The target was a CARD domain-containing protein from Plectus sambesii.

Target sequence: MDSKEQHALNYCMTLIVDNMNVMSVVDHLRVILTNEEVEIIKAIEISQNQRRELIDILRRKEKQQTPFKRLLRALSSDRVGQGWLANEIQAIYNQEDKVTEFGRVTNVLLSGAEIDDALQK

Starting binder sequence: SPSEELVRTYLNIERIAKALGMSVEEFMAYIAKMTLQELKKLMKKMGLNSEKRYQVTAVFLALKKRQQ

Predicted complex (target, then binder):
């Protein structure tokens, strides 16, 4: 999972730990979760810790398994019904991309003197 | 990851654009077609503080240089 994806999850971790419908999400993620991983998640009694464990497992998945995209898709599914949470996570992820693109578009050599001159004249 | 200064600039530009009913991309295209004098009139009309005027002017000049 890349650094932008990790940042979005970290930023939203309180929302995820407090709200995620973990077992319904697991059911949608069976294509990338092993039986052992599912059993580890099921064995956790405290829901907050169960939700945290799913996220920790997904952080360790291979990039080509697209765990971040699959998580957001699972949350947005009708069965899970947590598109609002997917939207929050997606918004933090998109903000980083928008700021990066803004920086790329506006990255020109400008001196403070040039800016000050424009403001005064 | 983007610098704190870049994030702060982006967020201020986003707030200004939103006040005009625009996305950041729309706002940048909008001011890129202005003269400096037109931009100054807009910033005065909007009542932008010194930080926001500096940031908008910096973005404007960057866009103009990029067109060259």
């Amino acid at each position: 999972m890349d650094s932008k994806e990790q940042h979005a999850l970290n930023y939203c971790m309180t929302l995820i730990v407090d709200n995620m419908n973990v077992m319904s999400v697991v059911d949608h993620l069976r294509v990338i979760l092993t039986n052992e991983e599912v059993e580890i998640i099921k064995a956790i009694e405290i829901s907050q810790n169960q939700r945290r464990e799913l996220i920790d497992i997904l952080r360790r998945k291979e990039k080509q398994q697209t765990p971040f995209k699959r998580l957001l898709r699972a949350l947005s599914s009708d069965r899970v019904g947590q598109g609002w949470l997917a939207n929050e996570i997606q918004a933090i992820y998109n903000q980083e991309d928008k700021v990066t693109e803004f920086g790329r578009v506006t990255n020109v050599l400008l001196s403070g003197a040039e800016i000050d001159d424009a403001l005064q004249k | 990851s983007p610098s704190e200064e870049l994030v702060r600039t982006y967020l201020n530009i986003e707030r200004i654009a939103k006040a005009l009913g625009m996305s950041v991309e729309e706002f940048m295209a909008y001011i890129a077609k202005m003269t400096l004098q037109e931009l100054k009139k807009l910033m005065k009309k909007m009542g932008l503080n010194s930080e926001k005027r500096y940031q908008v002017t910096a973005v404007f000049l960057a866009l103009k240089k990029r067109q060259q």

All structures and binding outcomes described here came from computation rather than experiment.

## Mutant 1: L6M and K40L

With L6M and K40L in place, the binder was predicted to bind about as well as the starting sequence, which remained the parent. In helix 1, methionine kept the contacts L6 had made with target F102 and G103 but lost V99. In helix 3, L40 still touched target K121 but could not form lysine's hydrogen bonds to the backbone of A118, L119 and K121. Binder M28 newly reached target V105. The lost hydrogen bonds appeared dispensable in this combination.

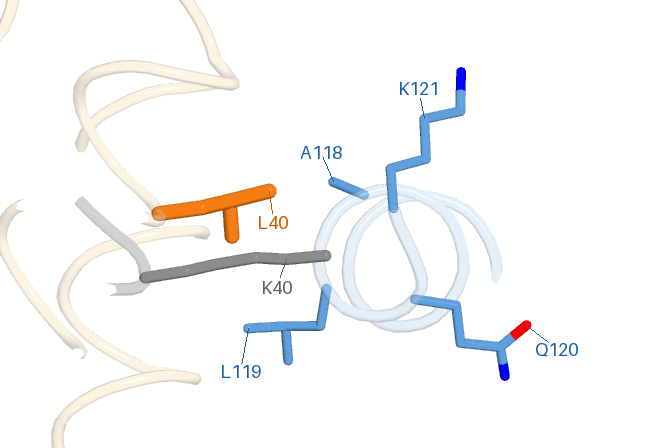
K40L beside target A118, L119, Q120 and K121, with the old side chain in gray, the new one in orange and target residues in blue. These views use one predicted model apiece and draw its polar contacts as dashes; the discussion ignores those that don't recur across predictions.

## Mutant 2: V7T and T57V

Adopting V7T and T57V was expected to tighten the hold on the target, and this mutant became the parent sequence. In helix 1, V7 had only grazed target V99. Threonine, similar in shape but bearing a hydroxyl, hydrogen-bonded to target H7 and packed against Y11, while binder S1, P2 and E4 gained contacts in the same region. In helix 4, V57 kept target L119 but lost I115. This mutant alone could not assign the gain to either replacement.

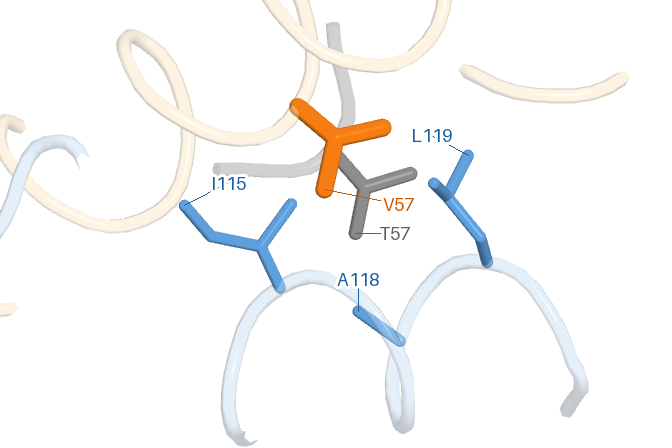
T57V beside target I115, A118 and L119.

## Mutant 3: L6F and Y10R

According to the model, L6F and Y10R greatly diminished binding, and the parent sequence was retained. Binder L6 had rested on target V99, F102 and G103, and binder Y10, a turn further along helix 1, on Q95, K98, V99 and F102. No reliable arrangement of the mutant complex emerged. A rigid ring at position 6 may have crowded the target helix, or arginine may have been a poor substitute for tyrosine beside the positively charged target K98.

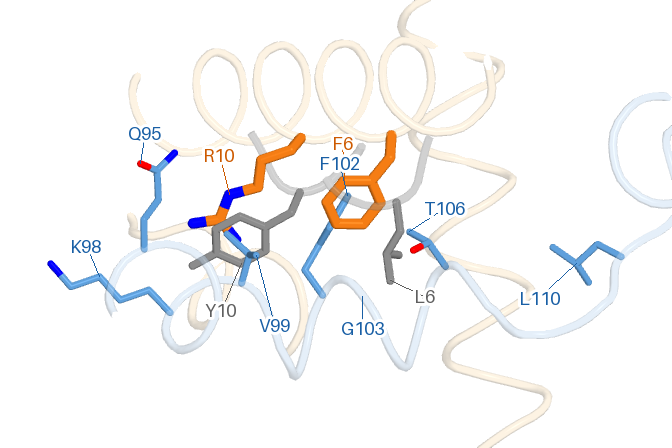
L6F and Y10R beside target Q95, K98, V99, F102 and G103.

## Mutant 4: S23N and A58F

Compared with the parent sequence, S23N and A58F produced roughly equivalent predicted binding and were not kept. Loop position 23 made no lasting target contact as either serine or asparagine. In helix 4, A58 had touched only target I115, whereas phenylalanine also reached T106 and L110. There was apparently room for a ring here, but the wider contact brought no evident gain.

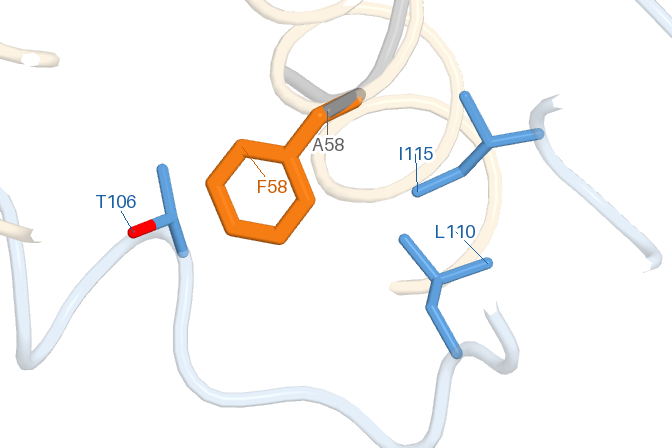
A58F beside target T106, L110 and I115.

## Mutant 5: E4S

With E4S in place, the binder was predicted to bind better, and this mutant became the parent sequence. Glutamate and serine both lay against target Y11 from helix 1, and the only new contact was a distant one, between binder K40 and target K121. The contacts therefore offered little explanation. One possibility was that a carboxylate, which is costly to remove from water, had been poorly suited to lying against the tyrosine.

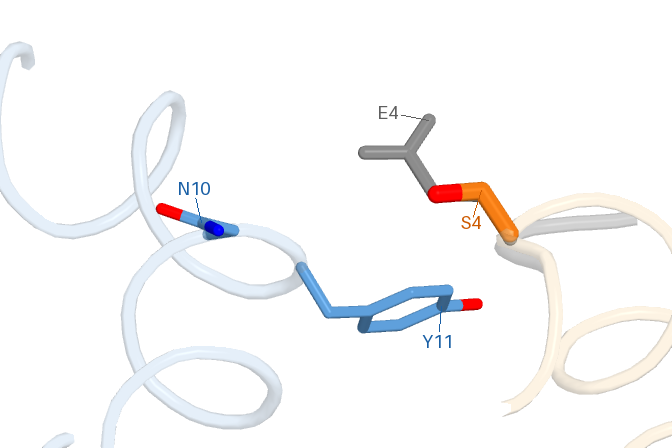
E4S beside target N10 and Y11.

## Mutant 6: P2K and Y10F

Adopting P2K and Y10F was expected to weaken the hold greatly, so the parent sequence stood. P2, in the binder's N-terminal loop, had packed against target H7, E96 and V99, with a backbone hydrogen bond to H7. Lysine made no stable contact, and binder S1 lost its links to target S3, H7 and E96. Binder F10 kept the tyrosine's partners and added target Q95. This pointed toward loss of the compact, rigid proline, although the missing tyrosine hydroxyl could not be excluded.

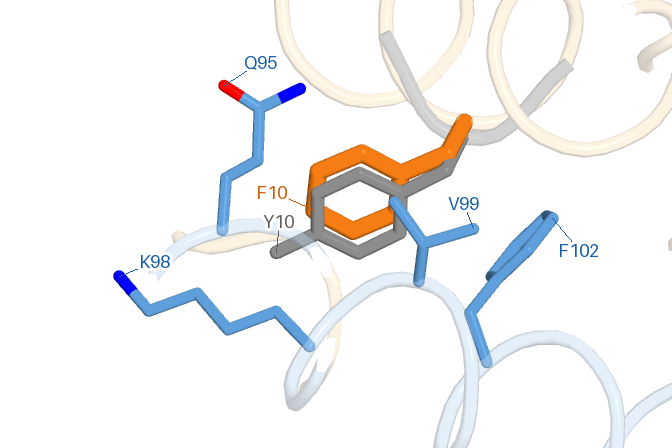
Y10F beside target Q95, K98, V99 and F102.

## Mutant 7: K52E

The model indicated that K52E likely diminished binding, and it was discarded. Neither side chain at this helix 4 position made sustained contact with the target, although binder S1 lost its hydrogen bond to the backbone of target S3. Local contacts did not explain the result. Reversing the charge may have affected the binder's fold or its longer-range attraction to the target.

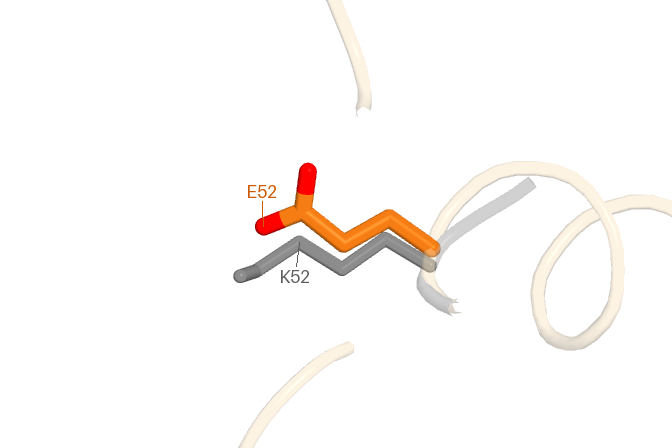
K52E, with no target residue close enough to be drawn.

## Mutant 8: R66K

Relative to the parent sequence, R66K gave about the same predicted binding and was not adopted. At the end of helix 4, arginine had hydrogen-bonded to the backbone of target R104 and V105 and packed against V105. Lysine did the same and also touched V108. Both residues carry a hydrogen-bond donor on a long, flexible chain, which probably made them interchangeable here.

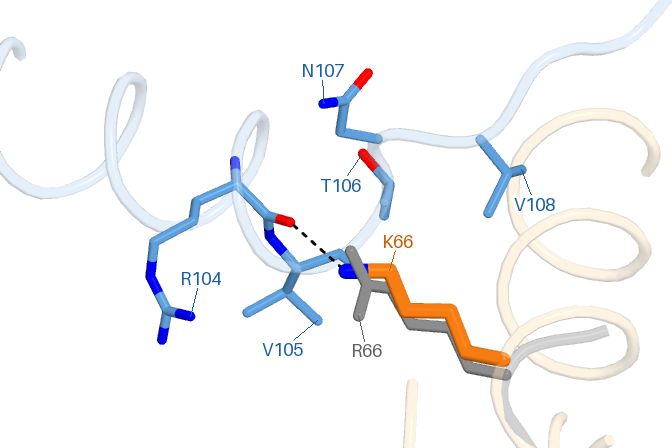
R66K beside target R104, V105 and V108.

## Mutant 9: L6T and R66K

With L6T and R66K in place, the binder was predicted to bind much as before, leaving the parent sequence unchanged. The shorter threonine kept target F102 but no longer reached V99 or G103. Binder K66 repeated its backbone hydrogen bonds and packing, though it lay near the like charge of target R104. Since R66K alone had been neutral, position 6 appeared to tolerate a smaller side chain.

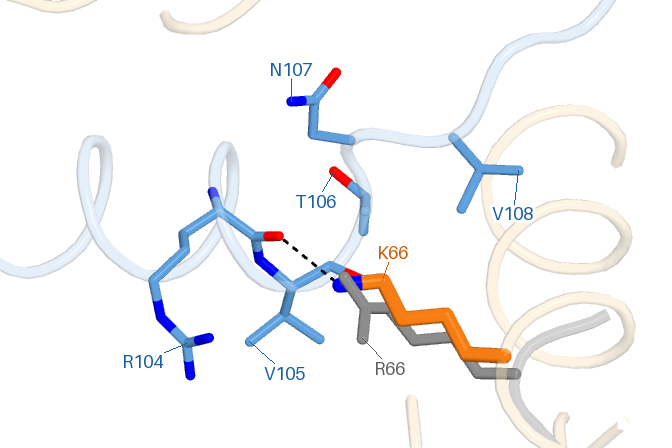
R66K beside target R104, V105 and V108.

## Mutant 10: L6W and R53G

Adopting L6W and R53G was expected to loosen the hold severely, and neither was kept. The model could not place this mutant on the target with confidence. Tryptophan may have been too bulky for the space leucine had filled against target V99, F102 and G103. Binder R53 had only brushed target L119, but glycine could have destabilized helix 4, so either replacement might have been responsible.

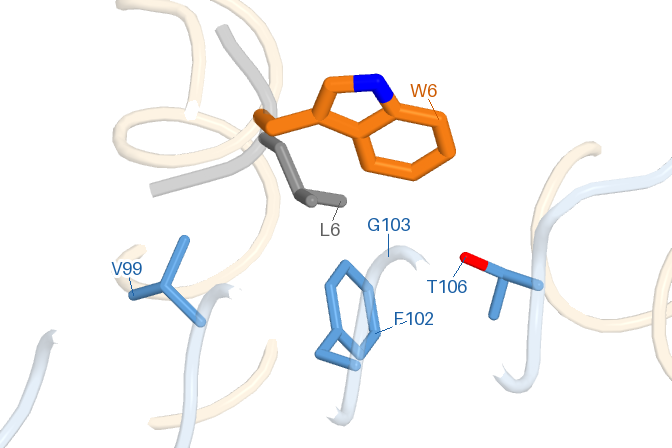
L6W beside target V99, F102, G103 and T106.

## Mutant 11: L63M

By the model's account, L63M likely had little effect on binding, and the parent sequence was retained. Leucine and methionine each made only glancing contact with target V105 from helix 4, while neighboring binder A62 lost its contact with target V108. Exchanging similar hydrophobic residues at the rim of the interface seemed to matter little.

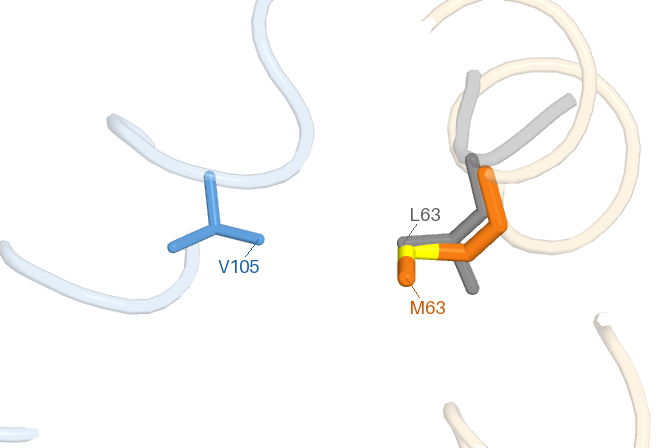
L63M beside target V105.

## Mutant 12: T7V

Compared with the parent sequence, the reversion T7V produced far looser predicted binding, so threonine stayed. Valine lost the hydrogen bond to target H7 and the packing against Y11, and merely skimmed Q95 and V99. Binder S1 also lost its hydrogen bonds to target S3 and E96, and P2 its packing on H7. This single replacement isolated the value of threonine, whose hydroxyl probably helped seat the binder's whole N-terminal segment.

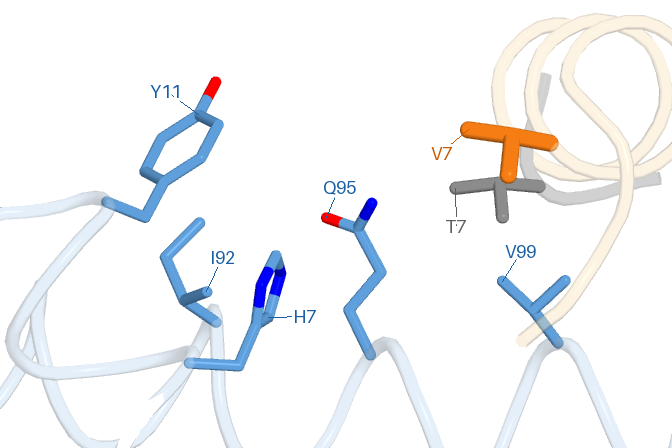
T7V beside target H7, Y11, I92, Q95 and V99.

## Mutant 13: S4F and Q37E

With S4F and Q37E in place, the binder was predicted to bind better, and this mutant became the parent sequence. Serine had touched only target Y11, whereas phenylalanine spread across both N10 and Y11, offering a broad, uncharged surface suited to an aromatic neighbor. In helix 3, E37 lost the faint contact glutamine had made with target K121. The contacts made S4F the likelier contributor, but the replacements were not tested separately.

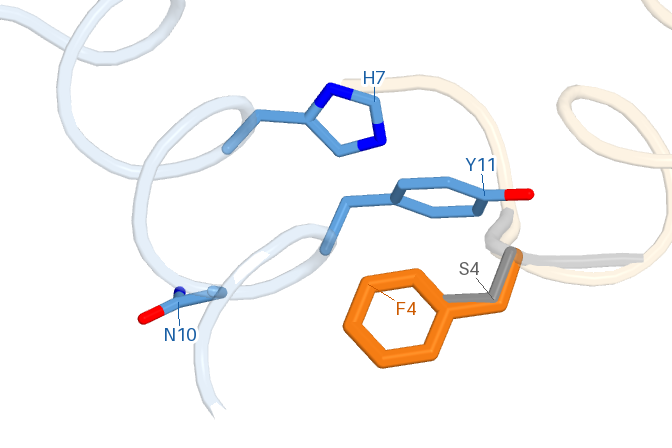
S4F beside target H7, N10 and Y11.

## Mutant 14: P2I and F4E

Adopting P2I and F4E was expected to weaken the hold greatly, and the parent sequence was kept. Isoleucine preserved proline's contacts with target H7, E96 and V99, while binder E4 kept target Y11 but lost N10. Binder S1 disengaged from target H7 and E96, and binder E14 lost a hydrogen bond to target Q95. The result agreed with the earlier preference for serine over glutamate at position 4, although removing proline may also have loosened the N-terminus.

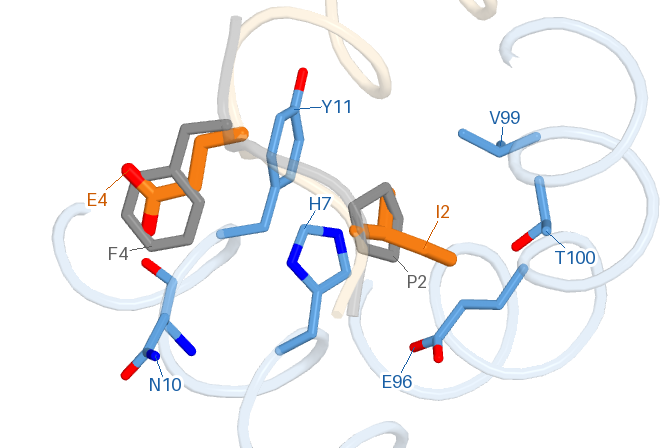
P2I and F4E beside target H7, N10, Y11, E96 and V99.

## Mutant 15: L11Y and K40V

According to the model, L11Y and K40V sharply diminished binding, so both were discarded. In helix 1, binder L11 had packed against target Y11, but the larger tyrosine only grazed target Q95, and binder F4 lost target N10. Binder V40 gave up lysine's backbone hydrogen bond to target A118 and its packing on L119, scarcely reaching K121. Because leucine had been tolerated at position 40, L11Y seemed the likelier cause, though valine is shorter and less favorable in a helix.

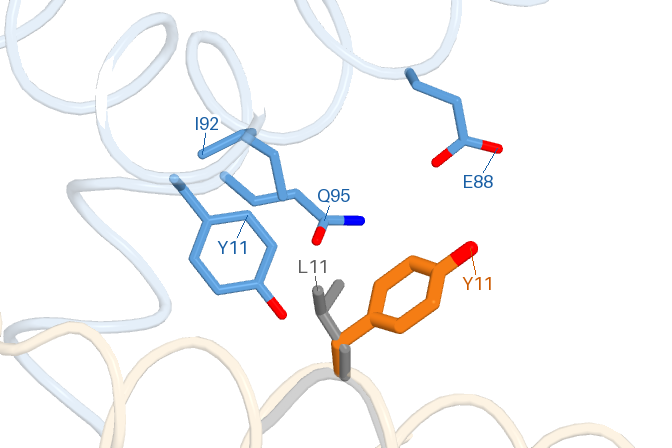
L11Y beside target Y11, E88, I92 and Q95.

## Mutant 16: L6W and L61K

Relative to the parent sequence, L6W and L61K gave much weaker predicted binding and were not kept. Tryptophan left target V99 and F102 and lay against G103 and N107 instead, as though it could not fit the leucine's site. In helix 4, K61 kept target L110 but lost I115, bringing a charge to a hydrophobic patch. The nearby salt bridge between binder K65 and target E114 also disappeared. Either replacement could have done the damage.

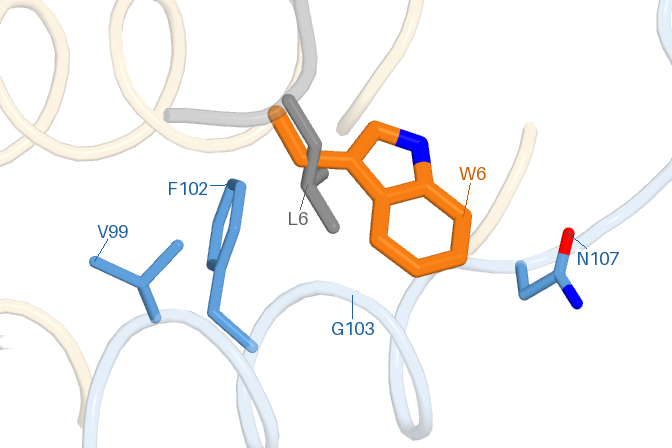
L6W beside target V99, F102, G103 and N107.

## Mutant 17: V57T and R66K

With V57T and R66K in place, the binder was predicted to bind about equally well, and the parent sequence stood. T57 kept target L119 and regained I115, while K66 added target V108 and a hydrogen bond to the R104 backbone. Binder K40 and L61 gained contacts with target L119 and A118, respectively. Binder T7 lost its hydrogen bond to target H7, so that bond alone may not have explained threonine's value. With R66K already neutral by itself, mutant 2 probably owed its gain to V7T rather than T57V.

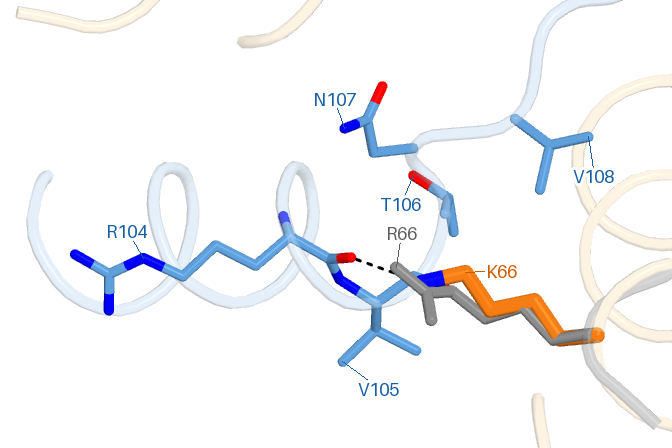
R66K beside target R104, V105 and V108.

## Mutant 18: Y10D

Adopting Y10D was expected to weaken the hold drastically, and tyrosine was retained. The binder's ring had covered target Q95, K98, V99 and F102, and without it no dependable model of the complex was obtained. Short, charged aspartate probably could not cover this largely nonpolar surface, even with the opposite charge of target K98 nearby.

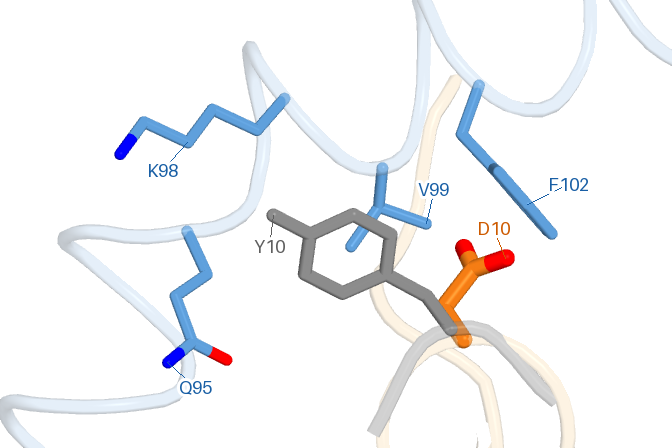
Y10D, laid onto the parent's pose, beside target Q95, K98, V99 and F102.

## Mutant 19: Y54R

The model indicated that Y54R likely left binding about the same, and it was not adopted. In helix 4, tyrosine had packed against target I115 and L119. Arginine kept I115, lost L119 and formed a salt bridge with target D116. The new charge pair may simply have offset the lost packing.

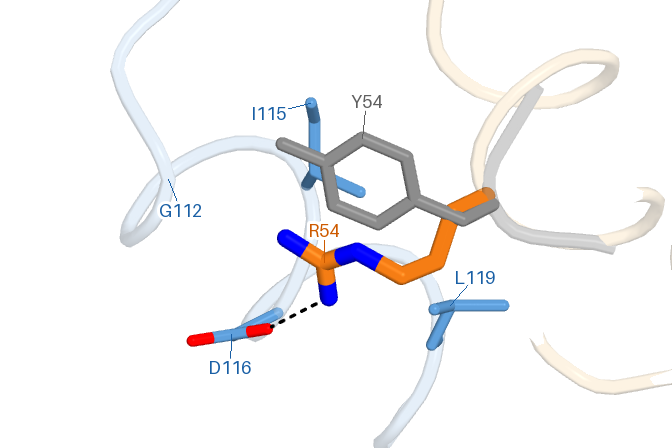
Y54R beside target I115, D116 and L119.

## The final design

The best design was mutant 13, which differed from the starting binder by E4F, V7T, Q37E and T57V. It was predicted to bind far better than the start, through a confidently modelled interface.

Final binder sequence: SPSFELTRTYLNIERIAKALGMSVEEFMAYIAKMTLEELKKLMKKMGLNSEKRYQVVAVFLALKKRQQ

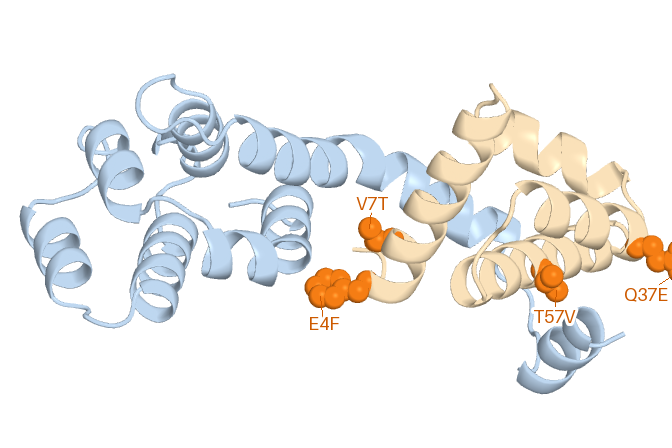
The final complex, with the target in pale blue, the binder in pale orange and side chains that differ from the start as orange spheres.

The predictions favored a hydrophobic core around target F102, supplied by binder L6, T9, Y10, I13, V24, M28 and V59. Position 10 fared best as tyrosine and poorly as aspartate. Position 6 accepted leucine, methionine or threonine, whereas every mutant with a ring there did badly, though always alongside another replacement.

The predicted gains appeared to come from the patch around target H7, N10 and Y11. It favored threonine over valine at binder position 7 and an uncharged residue at position 4, with phenylalanine in the best design. Paired replacements also argued, less firmly, for keeping binder P2 and L11.

Along helix 4, the predictions favored keeping binder L61 against target L110 and I115, where the mutant carrying lysine did badly, and the best design retained the salt bridge from binder K65 to target E114. Binder position 66 accepted arginine or lysine against the target backbone, and positions 54, 57, 58 and 63 tolerated the alternatives tried. The changes most clearly disfavored on their own were valine at position 7, aspartate at position 10 and, less severely, glutamate at position 52.